# Mutational analysis of a minibinder against a MIP18 family-like protein

The target is the MIP18 family-like domain-containing protein from Nitrobacter.

Target sequence: MMDDANIAGTESVSPVGADAADAVNRPPSIPTDEMERMGEGIVGALKTVYDPEIPADLYELGLIYKIIIDDDRMVNIEMTLTSPACPSAAELPGQVKNAVAGVSGVRDAKVAIVWEPPWDPSRMSDEARTVLNMW

Starting minibinder sequence: PEEEEEIRNLEFYLYLPADEDGRRKLVIVRNAHIREFLRELGVEVSESDSFLELYRKFLEKGEEMEKENPDARFRVRR

Modelled complex:
Amino acid sequence: MMDDANIAGTESVSPVGADAADAVNRPPSIPTDEMERMGEGIVGALKTVYDPEIPADLYELGLIYKIIIDDDRMVNIEMTLTSPACPSAAELPGQVKNAVAGVSGVRDAKVAIVWEPPWDPSRMSDEARTVLNMW
Amino acid sequence: PEEEEEIRNLEFYLYLPADEDGRRKLVIVRNAHIREFLRELGVEVSESDSFLELYRKFLEKGEEMEKENPDARFRVRR
């Protein structure tokens, strides 16, 4: 009988998880070699996200200013945009968040748009410049 | 000459020492952003510093941090 999806269960979260071996309130430290592999995975994921105006990925364009991996497996990305007026500006942070959050070992990702320092083309990799024929 | 091109594409990894809760952080910054990062670390940089000078300043700062905080690590990779 499915009569009531209108149960307004407070949070409706299951109070039962798999509570077996969980370490309550203490996230385990990440081994250093795993942290390095997470960094590699995060960079690879960022290379799958493309700027809508410039046919190159955000990482090679130099739009990713910092990647910060915490021991609790949260990842904070500081990034910028090529222009504050870019019509797709609202979509890129979500795409970055989704790409990074899908990396093995990452619990979640948060993306901050920063405007200092302003982006300029000198921040592009040599590969991006070659792809864009800007040499 | 090939080493200089490889250095230009390096990624700078800084393993920050554990905080009061015992949690570490890894910060990854590309060479293109290294000037701003070094300034955040208190390192004096100028617009005229070459990539090699910035790279050496990063290594020197990393050695200072490791002496003061044995849990700190710095690495550079491609």

All structures and binding effects are computed rather than measured.

## Variant 1

Binder leucine 26 is changed to glutamine and glutamate 40 to tyrosine. Leu26, in strand 2, rests against target Met35 and Ile69, while Glu40, in helix 2, forms a salt bridge with target Lys66. The mutations are predicted to render the binder far less potent, so the starting design remains the incumbent.

Gln26 keeps the same neighbors, but Tyr40 only grazes target Lys66. A polar amide on a hydrophobic patch and the broken salt bridge may both contribute.

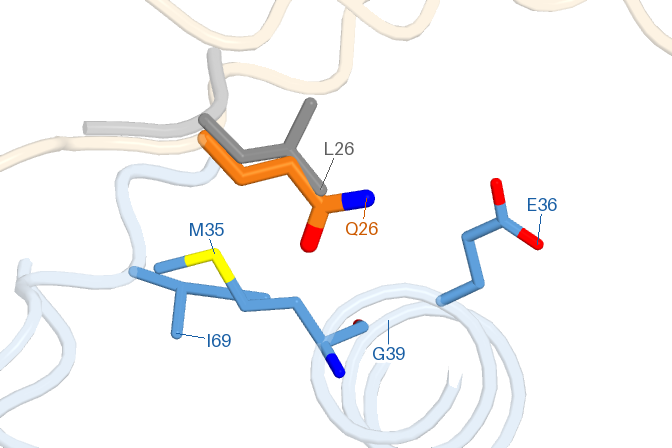
Leucine 26 to glutamine near target Met35 and Ile69, with the old side chain gray, the new one orange and target residues blue. The close-ups each come from a single predicted structure, whose polar contacts are dashed; the discussion ignores those that don't recur across predictions.

## Variant 2

The binder mutations are arginine 23 to glutamate, arginine 24 to alanine and isoleucine 28 to phenylalanine. The loop arginines pair with target Asp72 and Asp71, respectively, and Ile28, in strand 2, lies against target Gly39 and Ile67. Taken together, the mutations appear to disfavor predicted binding greatly.

No reliable model of the complex emerges, so contacts cannot explain the result.

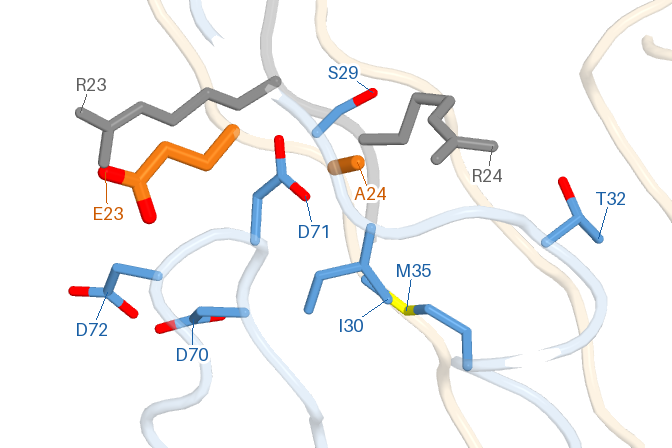
Arginine 23 to glutamate and arginine 24 to alanine, with target Asp70, Asp71 and Asp72.

## Variant 3

Binder tyrosine 15 changes to serine and arginine 24 to asparagine. Tyr15, in strand 1, contacts target Thr32, Met35 and Glu36. Besides its salt bridge, Arg24 hydrogen-bonds to target Thr32 and the Ile30 backbone. Relative to the incumbent, the pair seems to strongly disfavor complex formation in the model.

Ser15 makes no lasting contact, and Asn24 keeps only backbone pairing with target Asp71. Both side chains are probably too short to reach the former partners.

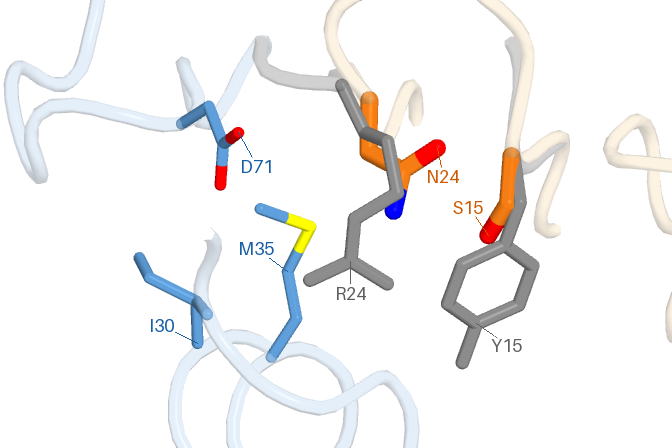
Tyrosine 15 to serine and arginine 24 to asparagine near target Ile30, Met35 and Asp71, with the old binder overlaid on the new pose.

## Variant 4

This variant takes binder glycine 22 to arginine and arginine 77 to tyrosine. Loop residue Gly22 skims target Ser29 and Asp71, and Arg77, in strand 3, forms a salt bridge with target Glu40. With these mutations, the binder is expected to bind far less strongly.

Arg22 meets the like-charged target Arg26, while Tyr77 trades the salt bridge for a hydrogen bond to target Glu36. Poorer charge matching at either site could be responsible.

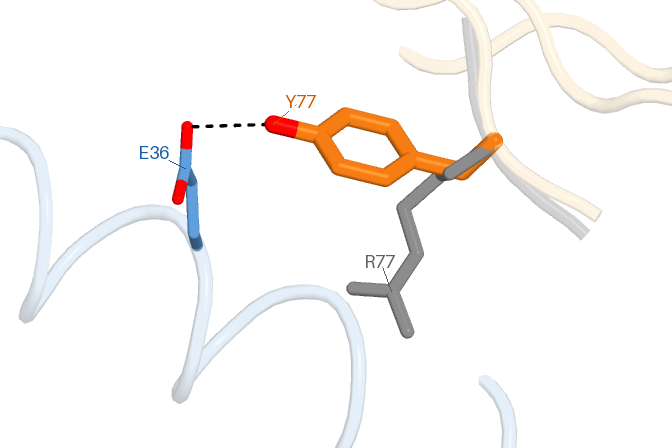
Arginine 77 to tyrosine near target Glu36, with the old binder overlaid on the new pose.

## Variant 5

Binder tyrosine 15 is changed to methionine and arginine 75 to isoleucine. Both original residues engage target Glu36, Tyr15 by a hydrogen bond and Arg75, from strand 3, by a salt bridge. The mutations leave the binder neither more nor less potent in prediction and are not retained.

Met15 still covers target Thr32 and Met35, and Ile75 leans on target Glu36. This suggests that packing can replace the polar contacts here.

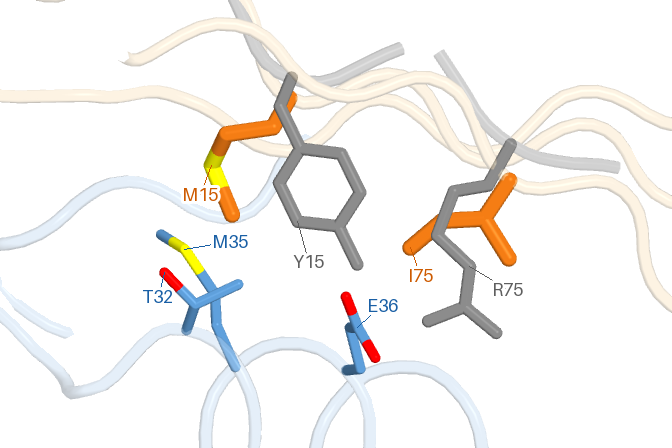
Tyrosine 15 to methionine and arginine 75 to isoleucine, with target Thr32, Met35 and Glu36.

## Variant 6

The binder mutations are arginine 24 to isoleucine, leucine 26 to isoleucine and alanine 32 to glutamine. Arg24 engages target Ile30, Thr32 and Asp71, Leu26 touches target Met35 and Ile69, and the loop backbone at Ala32 hydrogen-bonds to target Arg123. As a set, the mutations appear to disfavor modelled binding severely.

Ile24 hardly reaches the target, Ile26 stops packing against target Ile69, and Gln32 loses the hydrogen bond. Removing the polar network at position 24 is plausibly a major cost.

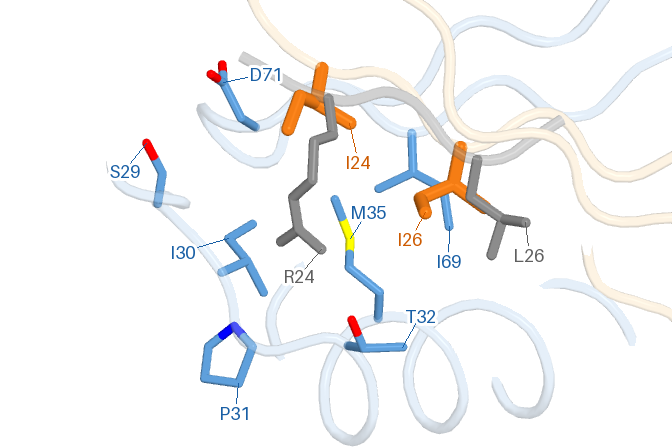
Arginine 24 to isoleucine and leucine 26 to isoleucine, with target Met35, Ile69 and Asp71.

## Variant 7

Binder arginine 24 changes to glutamate, lysine 25 to glutamate and arginine 30 to lysine. Arg24 and Lys25 form salt bridges with target Asp71 and Asp70, and loop residue Arg30 contacts target Tyr59. Compared with the incumbent, the combination is predicted to disfavor complex formation.

Lys30 preserves its contacts, but the new glutamates face the target aspartates. Repulsion from this acidic stretch is the likely penalty.

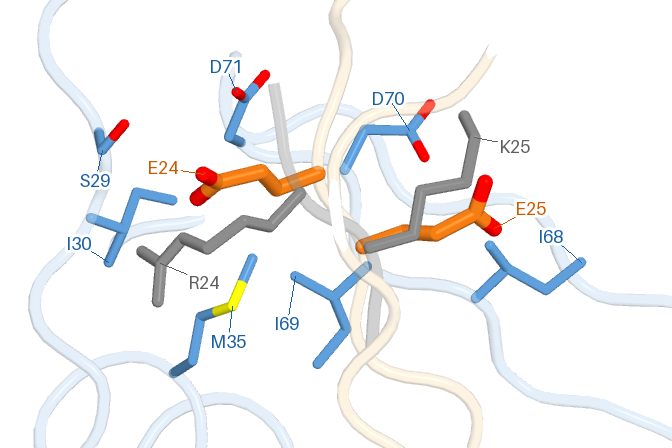
Arginine 24 to glutamate and lysine 25 to glutamate, with target Ile68, Asp70 and Asp71.

## Variant 8

This variant takes binder glutamate 36 to lysine, glutamate 40 to arginine and arginine 75 to isoleucine. The helix 2 glutamates pair with target Arg123 and Lys66, and Arg75 with target Glu36. So mutated, the binder is expected to bind less strongly.

Lys36 and Ile75 disengage, and Arg40 brings positive charge near target Lys66. Since Ile75 is tolerated in variant 5, the charge reversals are the likelier cause.

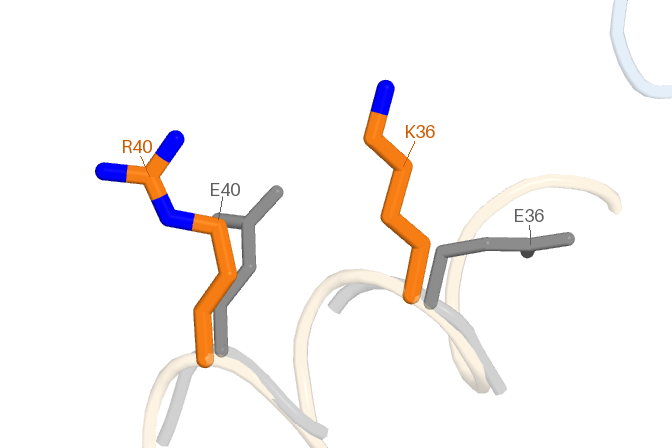
Binder glutamate 36 to lysine and glutamate 40 to arginine, with the old binder overlaid on the new pose and no target residue near enough to draw.

## Variant 9

Binder arginine 8 is changed to lysine and glutamate 11 to methionine. Arg8, in helix 1, pairs with target Asp126, and Glu11, in strand 1, hydrogen-bonds to target Tyr59. The mutations leave predicted potency about the same, and the incumbent stands.

Lys8 loses the salt bridge, while Met11 contacts target Val43 instead of Tyr59. The new hydrophobic contact may offset the polar losses, or those interactions may matter little.

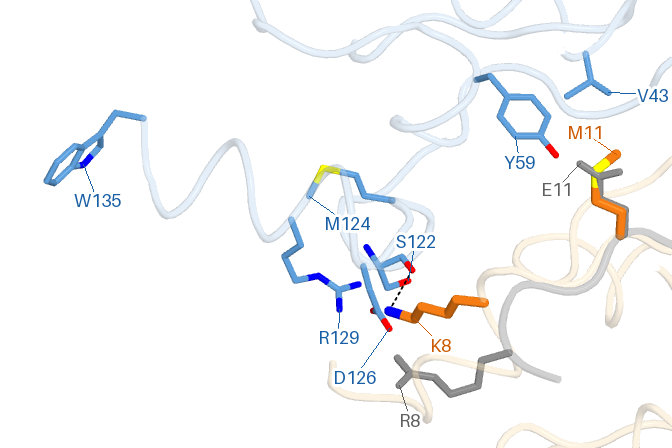
Arginine 8 to lysine and glutamate 11 to methionine, with target Val43, Tyr59 and Asp126.

## Variant 10

The binder mutations are glycine 22 to leucine and arginine 24 to glutamine. Gly22 makes only glancing contact, whereas Arg24 links target Ile30, Thr32 and Asp71. Taken as a pair, the mutations appear to disfavor computed binding.

Leu22 finds no stable partner, and Gln24 holds target Asp71 only through its own backbone. Glutamine seemingly lacks the reach and charge this site favors.

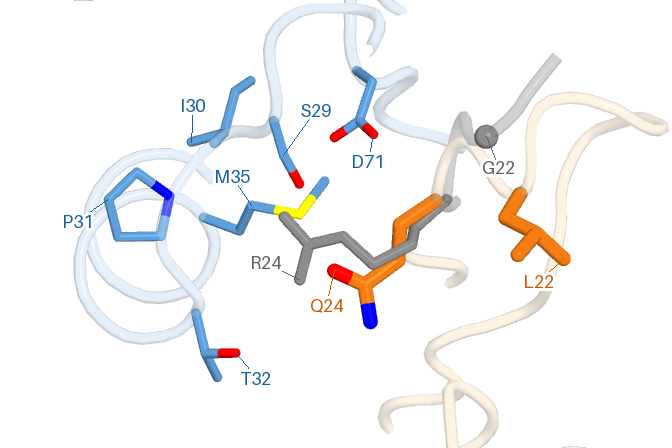
Glycine 22 to leucine and arginine 24 to glutamine, with target Ile30, Thr32 and Asp71.

## Variant 11

Binder glutamate 5 changes to arginine, histidine 33 to tyrosine and phenylalanine 58 to isoleucine. Glu5 and Phe58, in helices 1 and 3, have no lasting target contacts. Loop residue His33 hydrogen-bonds to target Arg123 and the backbones of Gly62 and Ile64. Relative to the incumbent, the set is predicted to favor complex formation, and all three mutations are carried forward.

Tyr33 gives up those hydrogen bonds and lies against target Tyr65, Lys66 and Pro117, while Arg5 reaches target Asp126. Aromatic packing and better charge matching may both help, but no mutation is isolated.

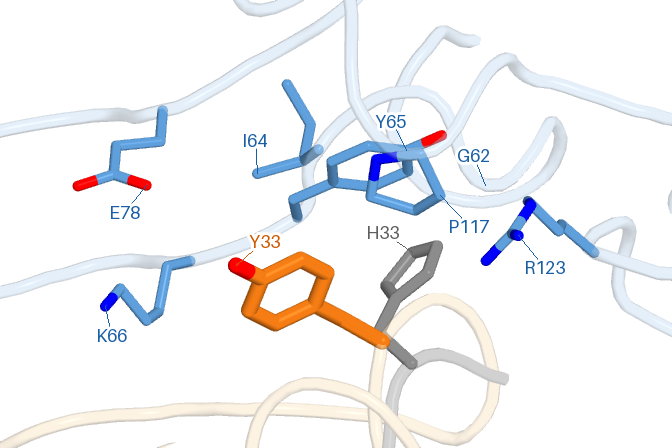
Histidine 33 to tyrosine, with target Tyr65, Lys66, Pro117 and Arg123.

## Variant 12

This variant takes binder isoleucine 28 to glutamine, alanine 32 to phenylalanine and glutamate 40 to aspartate. Ile28 touches target Gly39 and Ile67, Ala32 touches target Gly62 and Arg123, and Glu40 pairs with target Lys66. With these mutations, the binder is expected to bind much less strongly.

Gln28 leaves target Gly39 and hydrogen-bonds to Tyr59, Phe32 adds contact with target Tyr65, and the shorter Asp40 loses its partner. Salt bridges to target Glu60, Arg123 and Asp126 also disappear, suggesting a broadly disturbed fit.

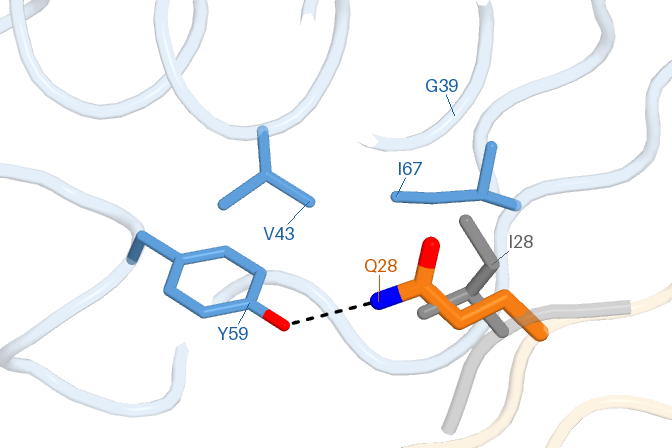
Isoleucine 28 to glutamine, with target Gly39, Tyr59 and Ile67.

## Variant 13

Binder asparagine 9 is changed to arginine and tyrosine 33 to leucine. Asn9, in helix 1, brushes the target around Asp126, and Tyr33 covers target Tyr65, Lys66 and Pro117. The mutations are predicted to render the binder less potent.

Arg9 gains a salt bridge to target Asp126 as binder Arg8 loses its own. Binder Leu33 and Val29 both lose touch with target Lys66, so reduced packing may explain the decline.

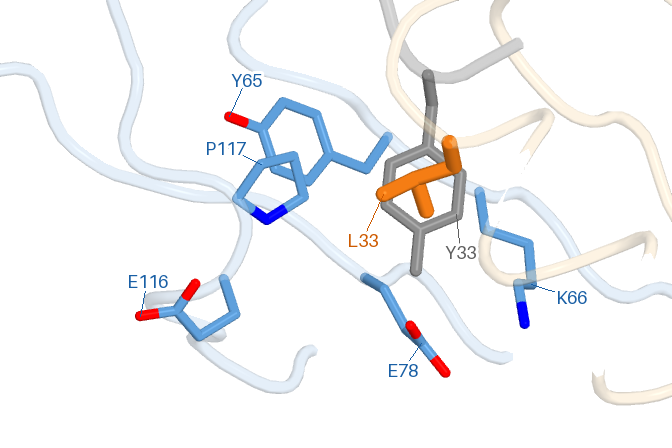
Tyrosine 33 to leucine, with target Tyr65, Lys66 and Pro117.

## Variant 14

The binder mutations are arginine 23 to lysine and tyrosine 33 to histidine. In the incumbent, Arg23 only skims target Arg26, Asp71 and Asp72, while Tyr33 rests on the patch around target Tyr65. Together, the mutations appear binding-neutral in the model and are not adopted.

Lys23 remains peripheral, His33 recovers its original hydrogen bonds, and binder Arg24 loses part of its network. Histidine's polar contacts may be worth about as much as tyrosine's packing, which cautions against crediting Tyr33 alone for variant 11.

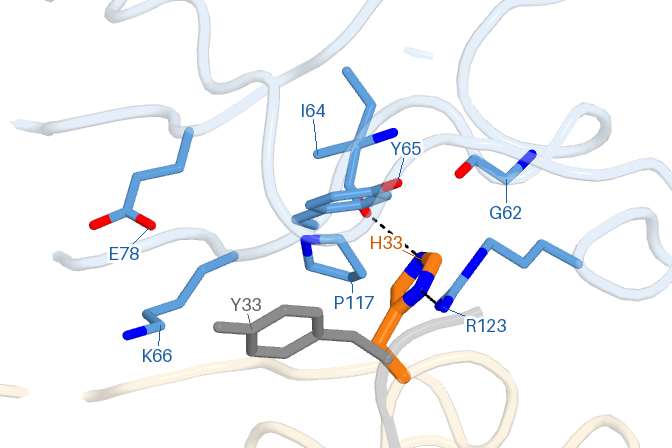
Tyrosine 33 to histidine, with target Gly62, Ile64, Tyr65 and Arg123.

## Variant 15

Binder arginine 5 changes to tyrosine and isoleucine 28 to tyrosine. Arg5 contacts target Asp126, and Ile28 sits against target Gly39 and Ile67. Against the incumbent, the pair seems to disfavor predicted complex formation sharply.

Tyr5 scarcely reaches target Asp126. Tyr28 keeps the old contacts and adds a hydrogen bond to the target Glu36 backbone. Its bulk may strain the fit, but the contacts do not explain so large a loss.

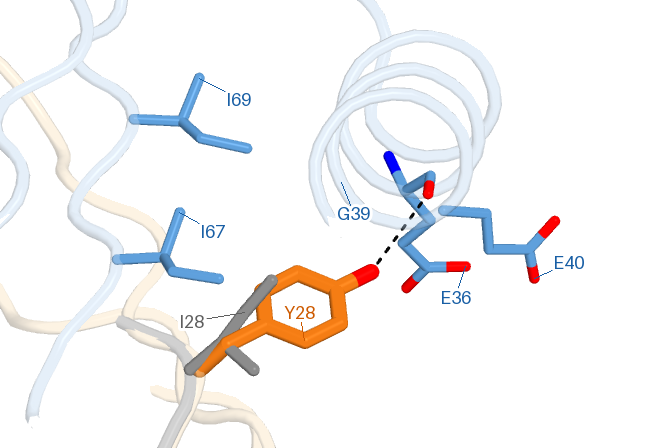
Isoleucine 28 to tyrosine, with target Glu36, Gly39 and Ile67.

## Variant 16

This variant takes binder arginine 23 to glutamate and tyrosine 33 to phenylalanine. Arg23 borders the target's acidic loop, and Tyr33 contacts target Tyr65, Lys66 and Pro117. If so mutated, the binder is expected to bind less strongly.

Phe33 keeps the same partners, while Glu23 lies near target Asp70. Charge repulsion is a plausible cause, although the missing hydroxyl may also matter.

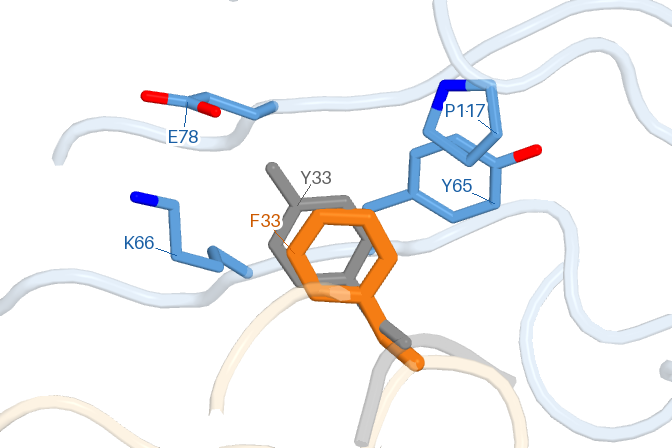
Tyrosine 33 to phenylalanine, with target Tyr65, Lys66, Glu78 and Pro117.

## Variant 17

Binder aspartate 21 is changed to tyrosine and arginine 24 to asparagine. Loop residue Asp21 grazes target Arg26, and Arg24 engages target Ile30, Thr32 and Asp71. The mutations render the binder less potent in prediction.

The Tyr21 backbone hydrogen-bonds to target Arg26, but Asn24 bonds to target Asp71 only through its backbone. Losing the arginine side chain again seems costly.

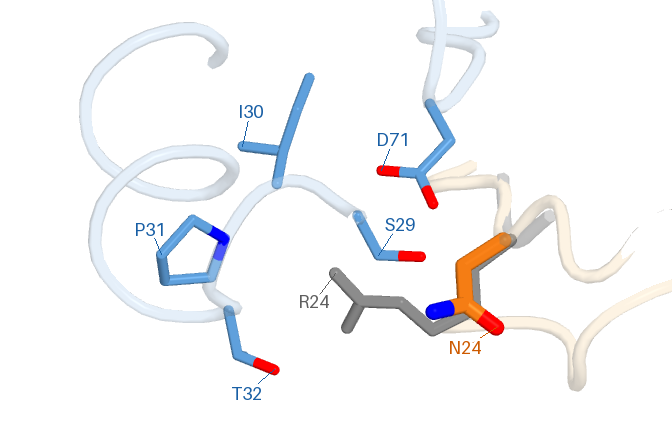
Arginine 24 to asparagine, with target Ile30, Thr32 and Asp71.

## Variant 18

The binder mutations are tyrosine 15 to methionine and aspartate 71 to serine. Tyr15 rests on target Thr32 and Met35, and binder Asp71 lies in a loop without lasting target contact. Taken together, the mutations appear to favor predicted binding, and both are kept.

Met15 contacts target Met35, and Ser71 stays unengaged. Binder Tyr13 gains contacts with target Glu36 and Glu40, and binder Arg23 hydrogen-bonds to the target Pro27 backbone. The benefit may therefore be indirect, and it cannot be assigned to Met15, which also occurs in the neutral variant 5.

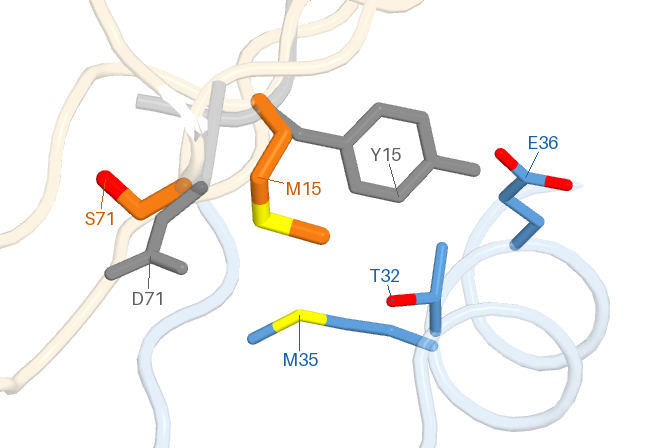
Binder tyrosine 15 to methionine and aspartate 71 to serine, with target Thr32, Met35 and Glu36.

## Final design and target preferences

Variant 18 is the best design overall, with predicted binding far better than that of the start. It carries Arg5, Tyr33 and Ile58 from variant 11, plus Met15 and Ser71.

Final sequence: PEEEREIRNLEFYLMLPADEDGRRKLVIVRNAYIREFLRELGVEVSESDSFLELYRKILEKGEEMEKENPSARFRVRR

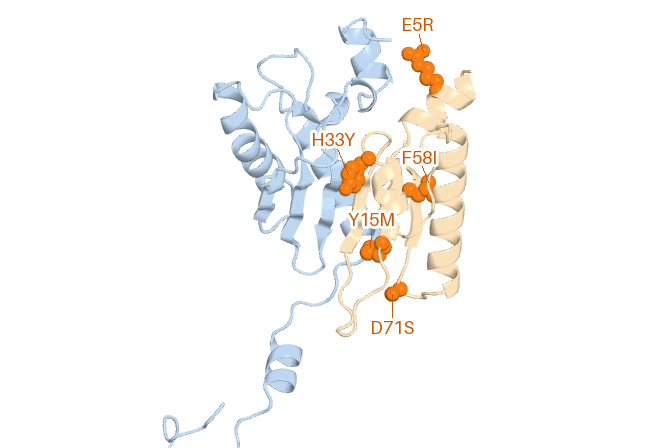
The final complex, with the target pale blue, the binder pale orange and side chains that differ from the start as orange spheres.

The confidently modelled interface centers on binder strand 2, where Leu26 and Ile28 pair backbone to backbone with target Ile69 and Ile67. The predictions favor keeping these aliphatic side chains against target Met35 and Gly39. They also favor methionine or tyrosine at binder position 15 to cover target Met35, and tyrosine or histidine at position 33 beside target Tyr65.

Around this core, the predictions favor complementary charge. Binder positions 23 to 25 are best kept basic opposite target Asp70 to Asp72, particularly Arg24, whose every replacement accompanies weaker predicted binding. Binder Glu36 and Glu40 suit target Arg123 and Lys66, binder Arg77 suits target Glu40, and arginine in helix 1 suits target Asp126.

Because every variant combines mutations, these preferences are inferences. With that limit, the predictions argue against acidic residues at binder positions 23 to 25, basic residues at 22, 36 or 40, glutamine at 26 or 28, and aromatic bulk at 28.